# Side-chain changes in a minibinder against ribosomal protein bS6

A binder for this site on small ribosomal subunit protein bS6, from an unclassified Candidatus Bipolaricaulota organism, faces a mixed chemical problem. The strands expose valine, leucine and aromatic side chains among glutamates and arginines, and an adjoining loop presents a tyrosine. The binder has to cover nonpolar surface while accommodating charges of both signs.

Target sequence: MRGDRVRDYEIVYVLRPDLSDEDRAAKIERIHSLIVDNGGEIGKTEEWGKRVLAYEISHQTEGFYGLAEFRLEPSSVKKVEDRLNIDEEILRYQIVKLD

Starting binder, a helical design of 67 residues: DPEAERIMREAAEEAGISEYVRLDEEDREVLADFYRRAMEASGVTERQMRLMMHIAIPDALRAQRAR

This is the structural model for those sequences.
């Protein structure tokens, strides 16, 4: 039996605003697949569109916000984060535990 | 600015973010203005704002440290 229990999380992410619609959709799918490939399950997803940033990120004044709720073992969250951290099309993300 | 402090306290408490107390007054005012403008924008919910604060507050702390 595992020592970790599956937990509820949400990820909010900010993508570069200059991606084409096709490239943006592909990036969002890759974020979801990354979670699934690490044993997670995607729940509710949302795309909020481009929004003005409170502070510039990589010289961008806007970013494309999106959200995914997911379930994942806590021990796997770092693996997801490590992959997200090297993606230059993701300006920011934050994974927040819901429970 | 008392209004900016109130706005940030309420937004951060709703989001469960305690780090906002480390922000100086200048960054609290920037974030309060950001919050007001986003809440006035069509289609921004309080849930969305809470999650945007999980991005914005750490960025404010990074900007503060860089000064």
């Amino acid at each position: 039996m595992r020592g970790d229990r599956v937990r509820d999380y949400e990820i909010v992410y900010v993508l570069r605003p200059d991606l084409s619609d096709e490239d943006r959709a592909a990036k969002i799918e890759r974020i979801h697949s990354l979670i699934v490939d690490n044993g997670g399950e995607i729940g509710k997803t949302e795309e909020w569109g481009k929004r003005v940033l409170a502070y510039e990120i990589s010289h961008q004044t806007e970013g494309f916000y999106g959200l995914a709720e997911f379930r994942l073992e806590p021990s796997s969250v770092k693996k997801v984060e490590d992959r997200l951290n090297i993606d230059e099309e993701i300006l920011r993300y934050q994974i927040v535990k819901l429970d | 600015d008392p209004e900016a402090e109130r706005i940030m306290r309420e937004a951060a408490e709703e989001a469960g973010i305690s780090e906002y107390v480390r922000l100086d007054e200048e960054d609290r005012e920037v974030l309060a203005d950001f919050y007001r403008r986003a809440m006035e924008a069509s289609g921004v919910t309080e849930r969305q704002m809470r999650l945007m604060m999980h991005i914005a507050i750490p960025d404010a702390l990074r900007a503060q440290r860089a000064r």

All structures and binding outcomes here are computed, and none has been tested by experiment. Each variant is built on and compared with the working design, the best one so far. Target residues are labelled as such, and all others belong to the binder.

## 1. L51F+M52F

In helix 4, L51 touches target E10, V12, W48 and L67, while M52 lies against target W48, R51 and Y65. With both phenylalanines installed, the design is predicted to be a far inferior binder. No reliable bound arrangement emerges. The rings may be too bulky, though neither can be blamed individually.

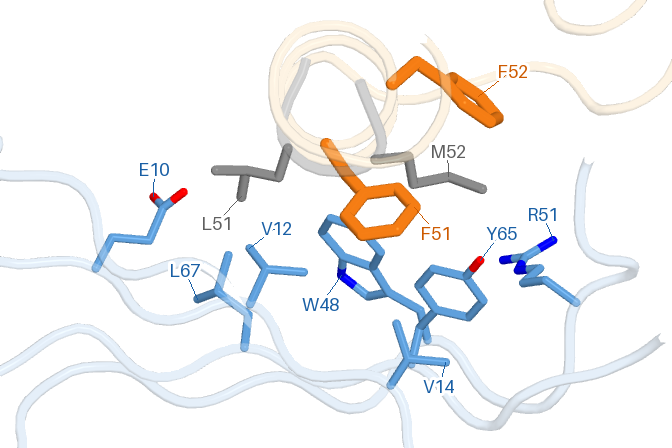
L51F+M52F near target V12, W48, Y65 and L67, with old side chains gray, new ones orange and target residues blue. The close-ups each come from a single predicted structure, whose polar contacts are dashed; a bond that most other predictions lack is treated as absent in the text.

## 2. A60Y

A60 in helix 4 rests against Y55 of the target loop. The computed verdict on tyrosine here is a greatly impaired binder. Y60 still touches target Y55, but D27, V30 and D59 lose contact with that ring, suggesting that the larger residue disrupts the fit around it.

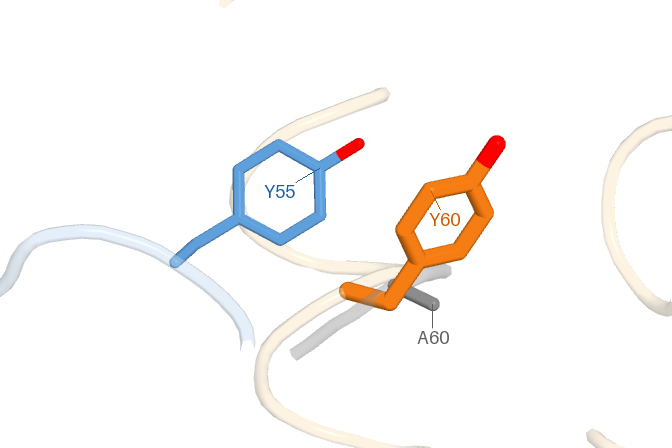
A60Y beside target Y55.

## 3. Q48E

Q48 in helix 4 lies against target W48. Introduced here, glutamate is a large improvement for predicted binding. E48 keeps that contact and adds a salt bridge to target R51, which probably outweighs the loss of the bridge from R47 to target E69. Q48E enters the working design.

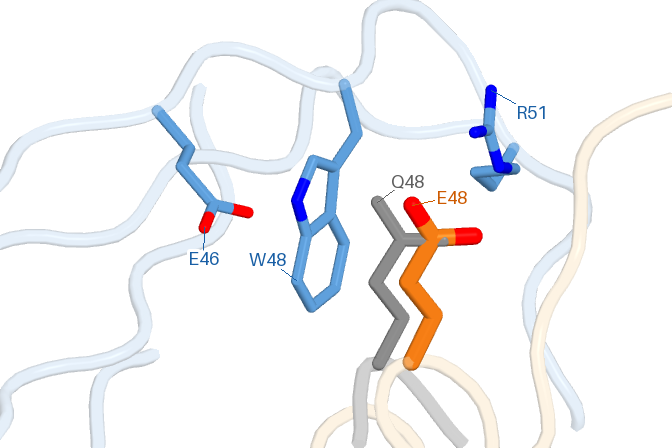
Q48E with target E46, W48 and R51.

## 4. V44P+L51R

The loop residue V44 touches target R51, and L51 now contacts target W48 and L67. Incorporating both changes is expected to boost affinity, and they are carried forward.

Binder R51 forms a salt bridge with target E10 and lies along target V12 and W48, plausibly suiting this mixed patch through its charged tip and aliphatic stem. P44 only grazes target R51, which S42 now touches. R37 gains a hydrogen bond to the target L53 backbone, while M52 leaves target W48. The gain cannot be assigned to either change alone.

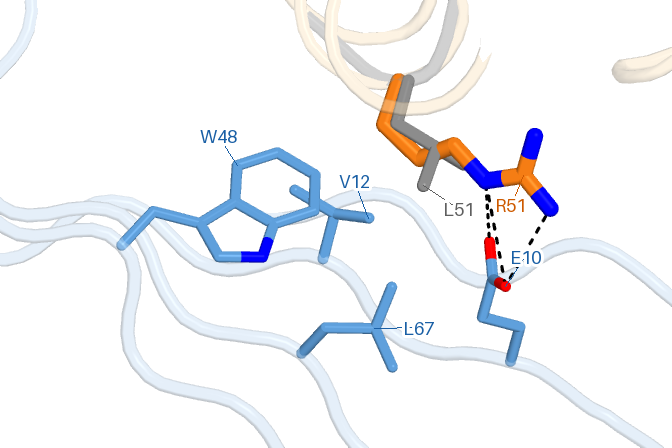
L51R with target E10, V12, W48 and L67.

## 5. R37V+M52Y

R37 in helix 3 hydrogen bonds to the target L53 backbone, and M52 contacts target R51 and Y65. Taken together, these changes appear to strongly disfavor modelled binding. The binder cannot be placed with confidence. As in variant 1, a rigid ring replaces the flexible methionine and may fit poorly, although this pair does not separate the causes.

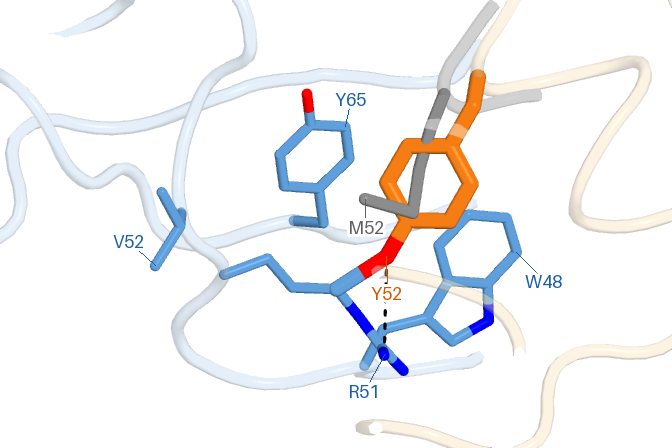
M52Y with target W48, R51, V52 and Y65.

## 6. H54I

H54 in helix 4 touches target Q94. With isoleucine installed, the binder is predicted to be about equivalent. I54 reaches target Q94 and V96, I55 also meets target Q94, and R47 pairs with target E10. These added contacts bring no clear benefit, and histidine stays.

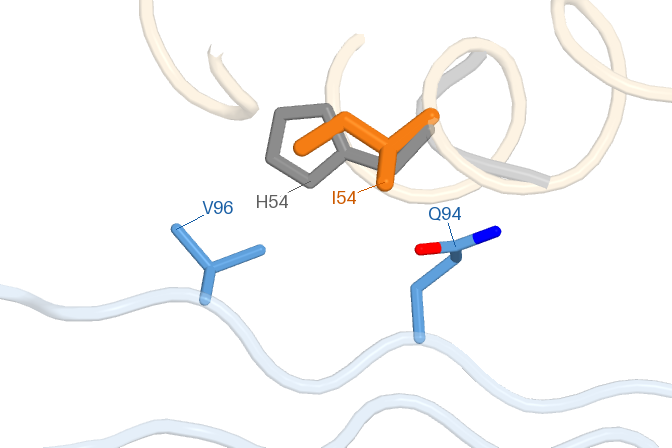
H54I beside target Q94 and V96.

## 7. A60L

The methyl group of A60 sits against target Y55. For leucine, the modelled verdict is a severely impaired binder. L60 keeps the contact, but D27 and V30 again lose target Y55, alongside other shifts in the interface. Since aliphatic and aromatic replacements behave alike, size is the likely problem.

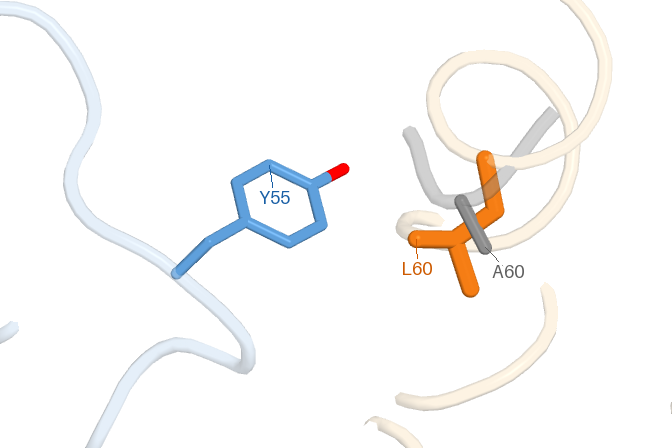
A60L beside target Y55.

## 8. E48F

E48 contacts target W48 and pairs with target R51. Phenylalanine here is a major setback for predicted binding. F48 touches both residues but cannot form the salt bridge, and the R37 and S42 contacts disappear. New bridges from R47 to target E10 and E69 apparently do not compensate, which supports a role for negative charge at binder position 48.

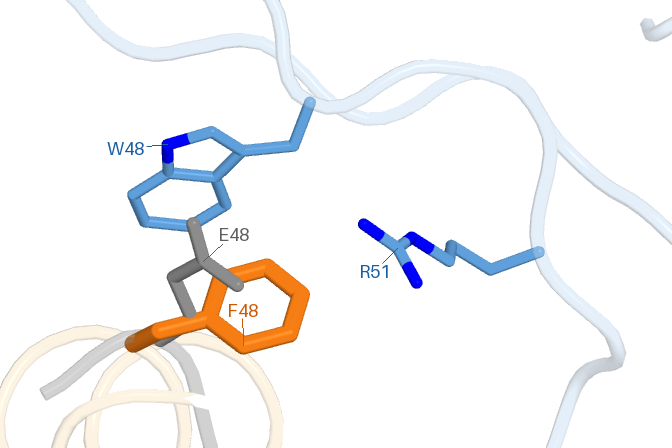
E48F with target W48 and R51.

## 9. D27S

D27 in helix 3 hydrogen bonds to target Y55. Incorporating serine is predicted to raise affinity. S27 makes only marginal contact with the tyrosine, and binder R51 loses its packing against target E10 while keeping the salt bridge. The contacts do not explain the gain. D27S joins the working design.

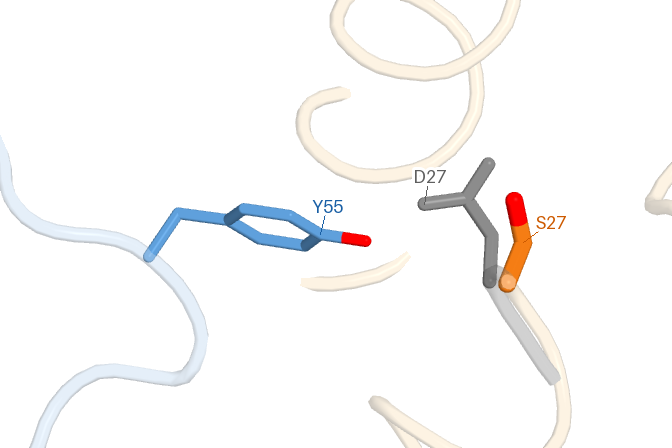
D27S beside target Y55.

## 10. I55T

I55 in helix 4 sits against target strand residues V14, R92 and Y93. On its own, threonine appears to strongly disfavor computed binding. T55 retains target R92 and Y93 but no longer reaches target V14. S42 also loses target R51, and E48 approaches the like charge of target E46. The smaller, more polar residue probably leaves the nonpolar patch underfilled.

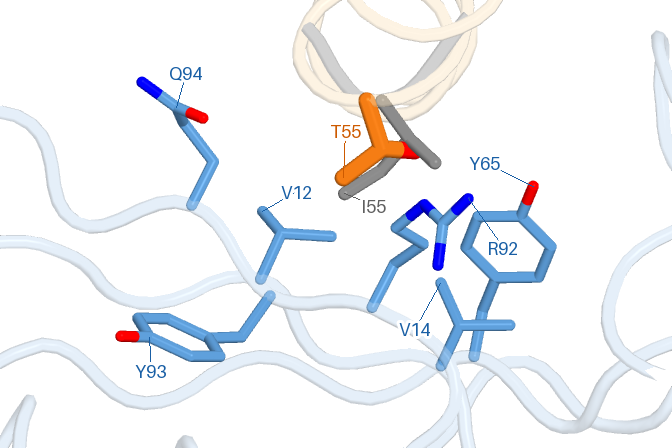
I55T with target V12, V14, R92 and Y93.

## 11. A15S+D59P

A15 in helix 1 grazes target Q94 and V96, while D59 in helix 4 touches target Y55 and forms a salt bridge with target R92. With both changes installed, a much poorer binder is expected. S15 has no stable target contact, and P59 touches only target R92, without charge pairing. The lost interactions and proline's strain on the helix are plausible causes, but neither change is isolated.

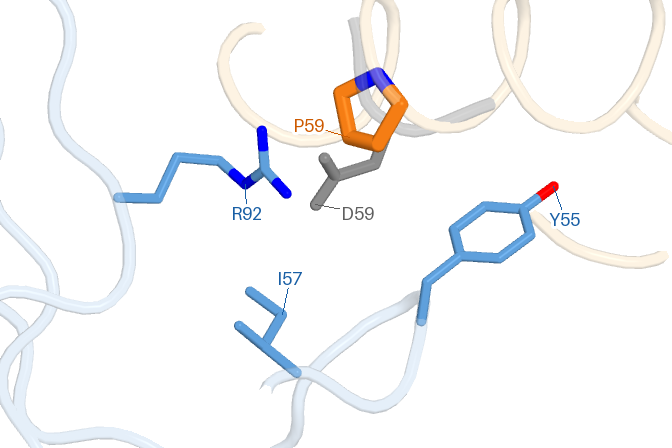
D59P with target Y55, I57 and R92.

## 12. I55R

I55 presents a branched hydrocarbon to target V14, R92 and Y93. The predicted verdict on arginine is a greatly impaired binder. R55 hydrogen bonds to target Q94 and the target Y93 backbone, but leaves target V14 and brings positive charge beside target R92. As with threonine, lost nonpolar packing probably matters, here compounded by repulsion.

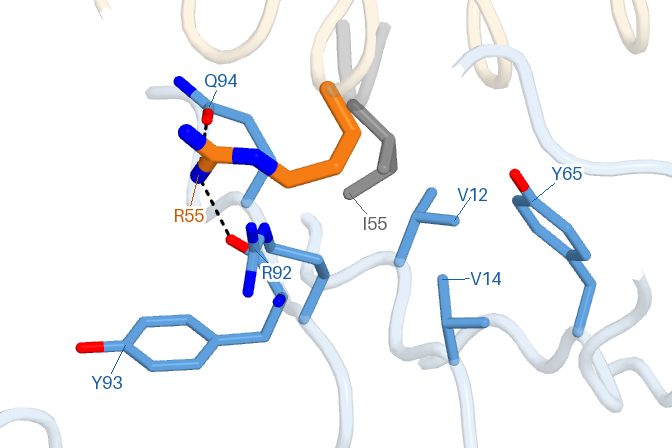
I55R with target V14, R92, Y93 and Q94.

## 13. F34Y

F34 in helix 3 covers target V52, L53 and A54. Tyrosine here is an essentially neutral change for predicted binding. Y34 preserves those contacts and hydrogen bonds to the target V52 backbone, which may only repay the cost of removing water from the hydroxyl. Phenylalanine is retained.

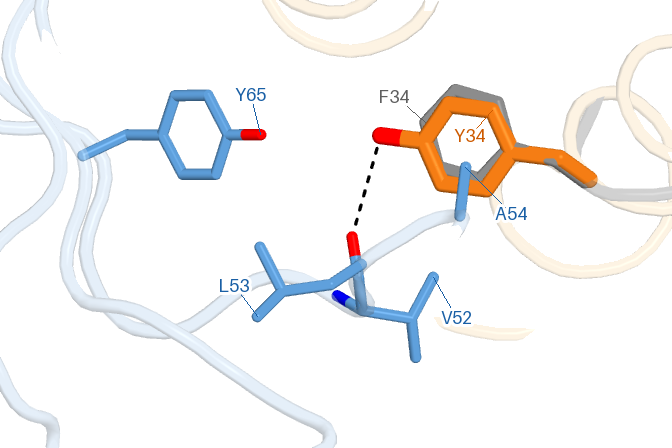
F34Y with target V52, L53, A54 and Y65.

## 14. R47M+R51E

In helix 4, R47 pairs with target E46 near target K44, and binder R51 pairs with target E10 while touching target V12 and W48. Incorporating both changes is expected to reduce affinity. M47 contacts target W48, and E51 contacts target W48 and L67 but lies close to acidic target E10. Lost salt bridges and new repulsion probably outweigh added packing by H54 and I55, with each change's share unknown.

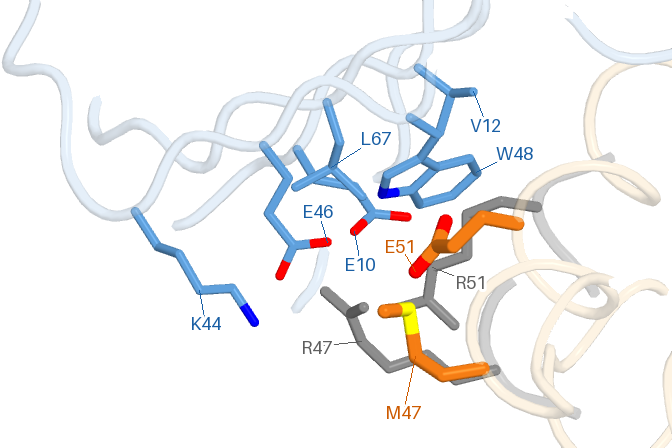
R47M+R51E with target E10, K44, E46, W48 and L67.

## 15. R37V

R37 donates a hydrogen bond to the target L53 backbone. Taken alone, valine appears roughly neutral for modelled binding, and it is not adopted. V37 trades that bond for contact with target V52. This tolerance points to M52Y as the likelier cause in variant 5, although the working design has since gained D27S.

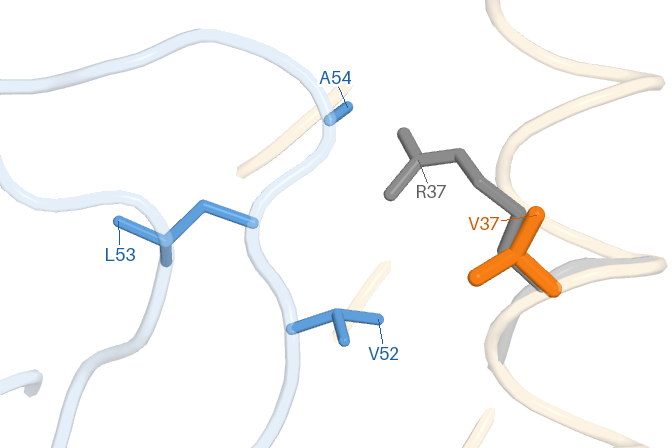
R37V with target V52, L53 and A54.

## 16. E14H+V30G

E14 in helix 1 lightly brushes target V96, and V30 in helix 3 rests on target Y55. With both changes installed, the binder is predicted to be inferior. H14 settles against target V96, while G30 makes no lasting target contact. Glycine may cost both packing and helix stability, but histidine could also contribute.

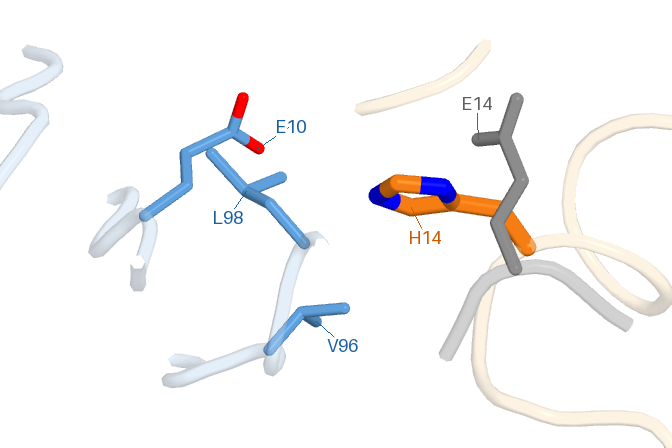
E14H with target E10, V96 and L98.

## 17. L31E+D59R

L31 in helix 3 now scarcely reaches target A54, while D59 contacts target Y55 and pairs with target R92. The computed verdict is a severely impaired binder. No dependable complex is obtained. Arginine might repel target R92, and glutamate might disturb the binder's own packing, but these effects cannot be separated.

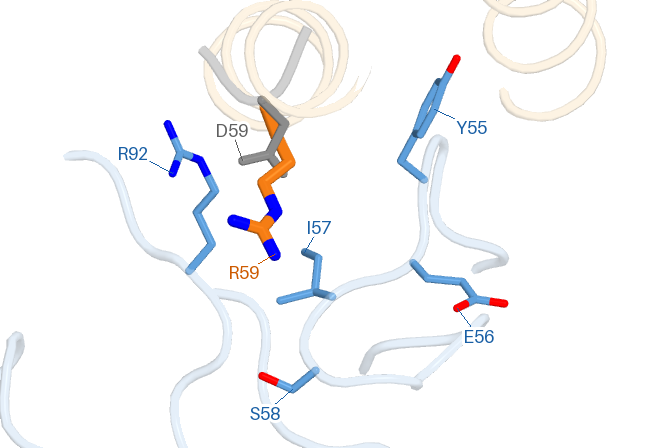
D59R with target Y55, I57 and R92.

## 18. E14W

E14 has only a glancing contact with target V96. Introduced here, tryptophan is a setback for predicted binding. W14 spreads over target E10, V96 and L98, and I55 gains target Q94. These additions do not explain the decline, but they show that more contact need not mean a better design.

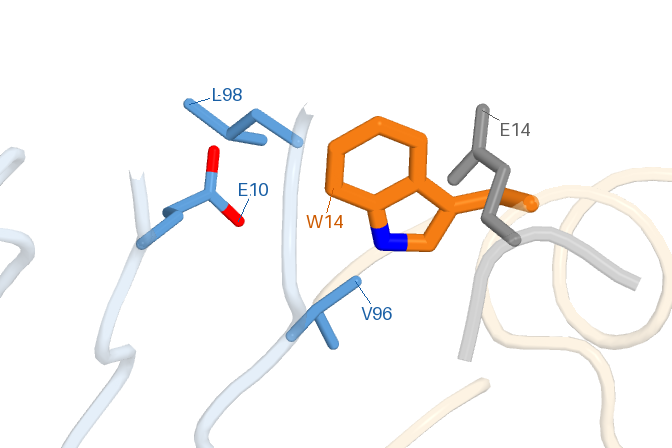
E14W with target E10, V96 and L98.

## 19. V30P

V30 contacts target Y55 from within helix 3. Incorporating proline is predicted to reduce affinity sharply. P30 still touches the tyrosine, the S27 backbone hydrogen bonds to it, and R47 gains bridges to target E10 and E69. However, R37 and S42 lose their target contacts farther along helix 3, suggesting that proline distorts it.

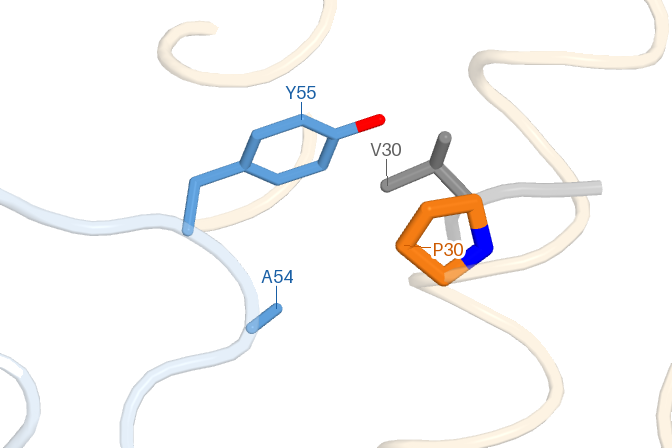
V30P with target A54 and Y55.

## The final design and what the target favors

The best design carries D27S+V44P+Q48E+L51R. It is predicted to bind far better than the starting design, and its interface is modelled with confidence.

Final sequence: DPEAERIMREAAEEAGISEYVRLDEESREVLADFYRRAMEASGPTEREMRRMMHIAIPDALRAQRAR

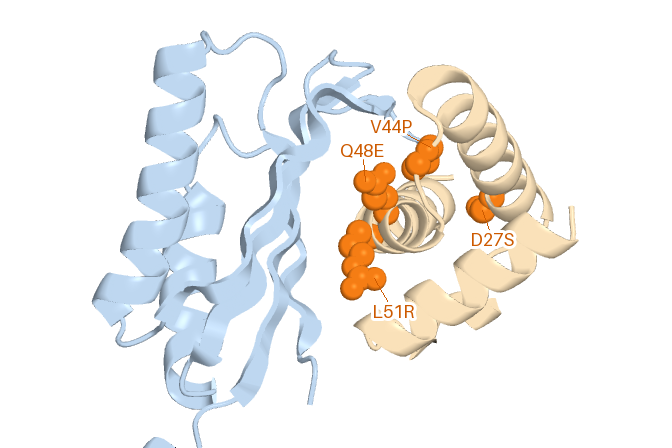
The final complex, with the target pale blue, the binder pale orange and side chains that differ from the start as orange spheres.

Along binder helix 4, the predictions favor matched charges beside nonpolar packing. The clearest gain is glutamate at position 48, facing target R51. Arginines at binder positions 47 and 51 face target E46 and E10, and aspartate at 59 faces target R92, although support for these comes from paired changes. Position 55 favors hydrophobic isoleucine against target V14 over threonine or arginine.

Around target Y55, the predictions favor a small alanine at binder position 60, valine at 30 and serine over aspartate at 27. Position 34 accepts phenylalanine or tyrosine, and positions 37 and 54 tolerate valine and isoleucine respectively. They argue against bulk at 60, tryptophan at 14 and proline in the contacting helices, and more tentatively against aromatic rings in place of M52 or charge reversals at binder positions 51 and 59.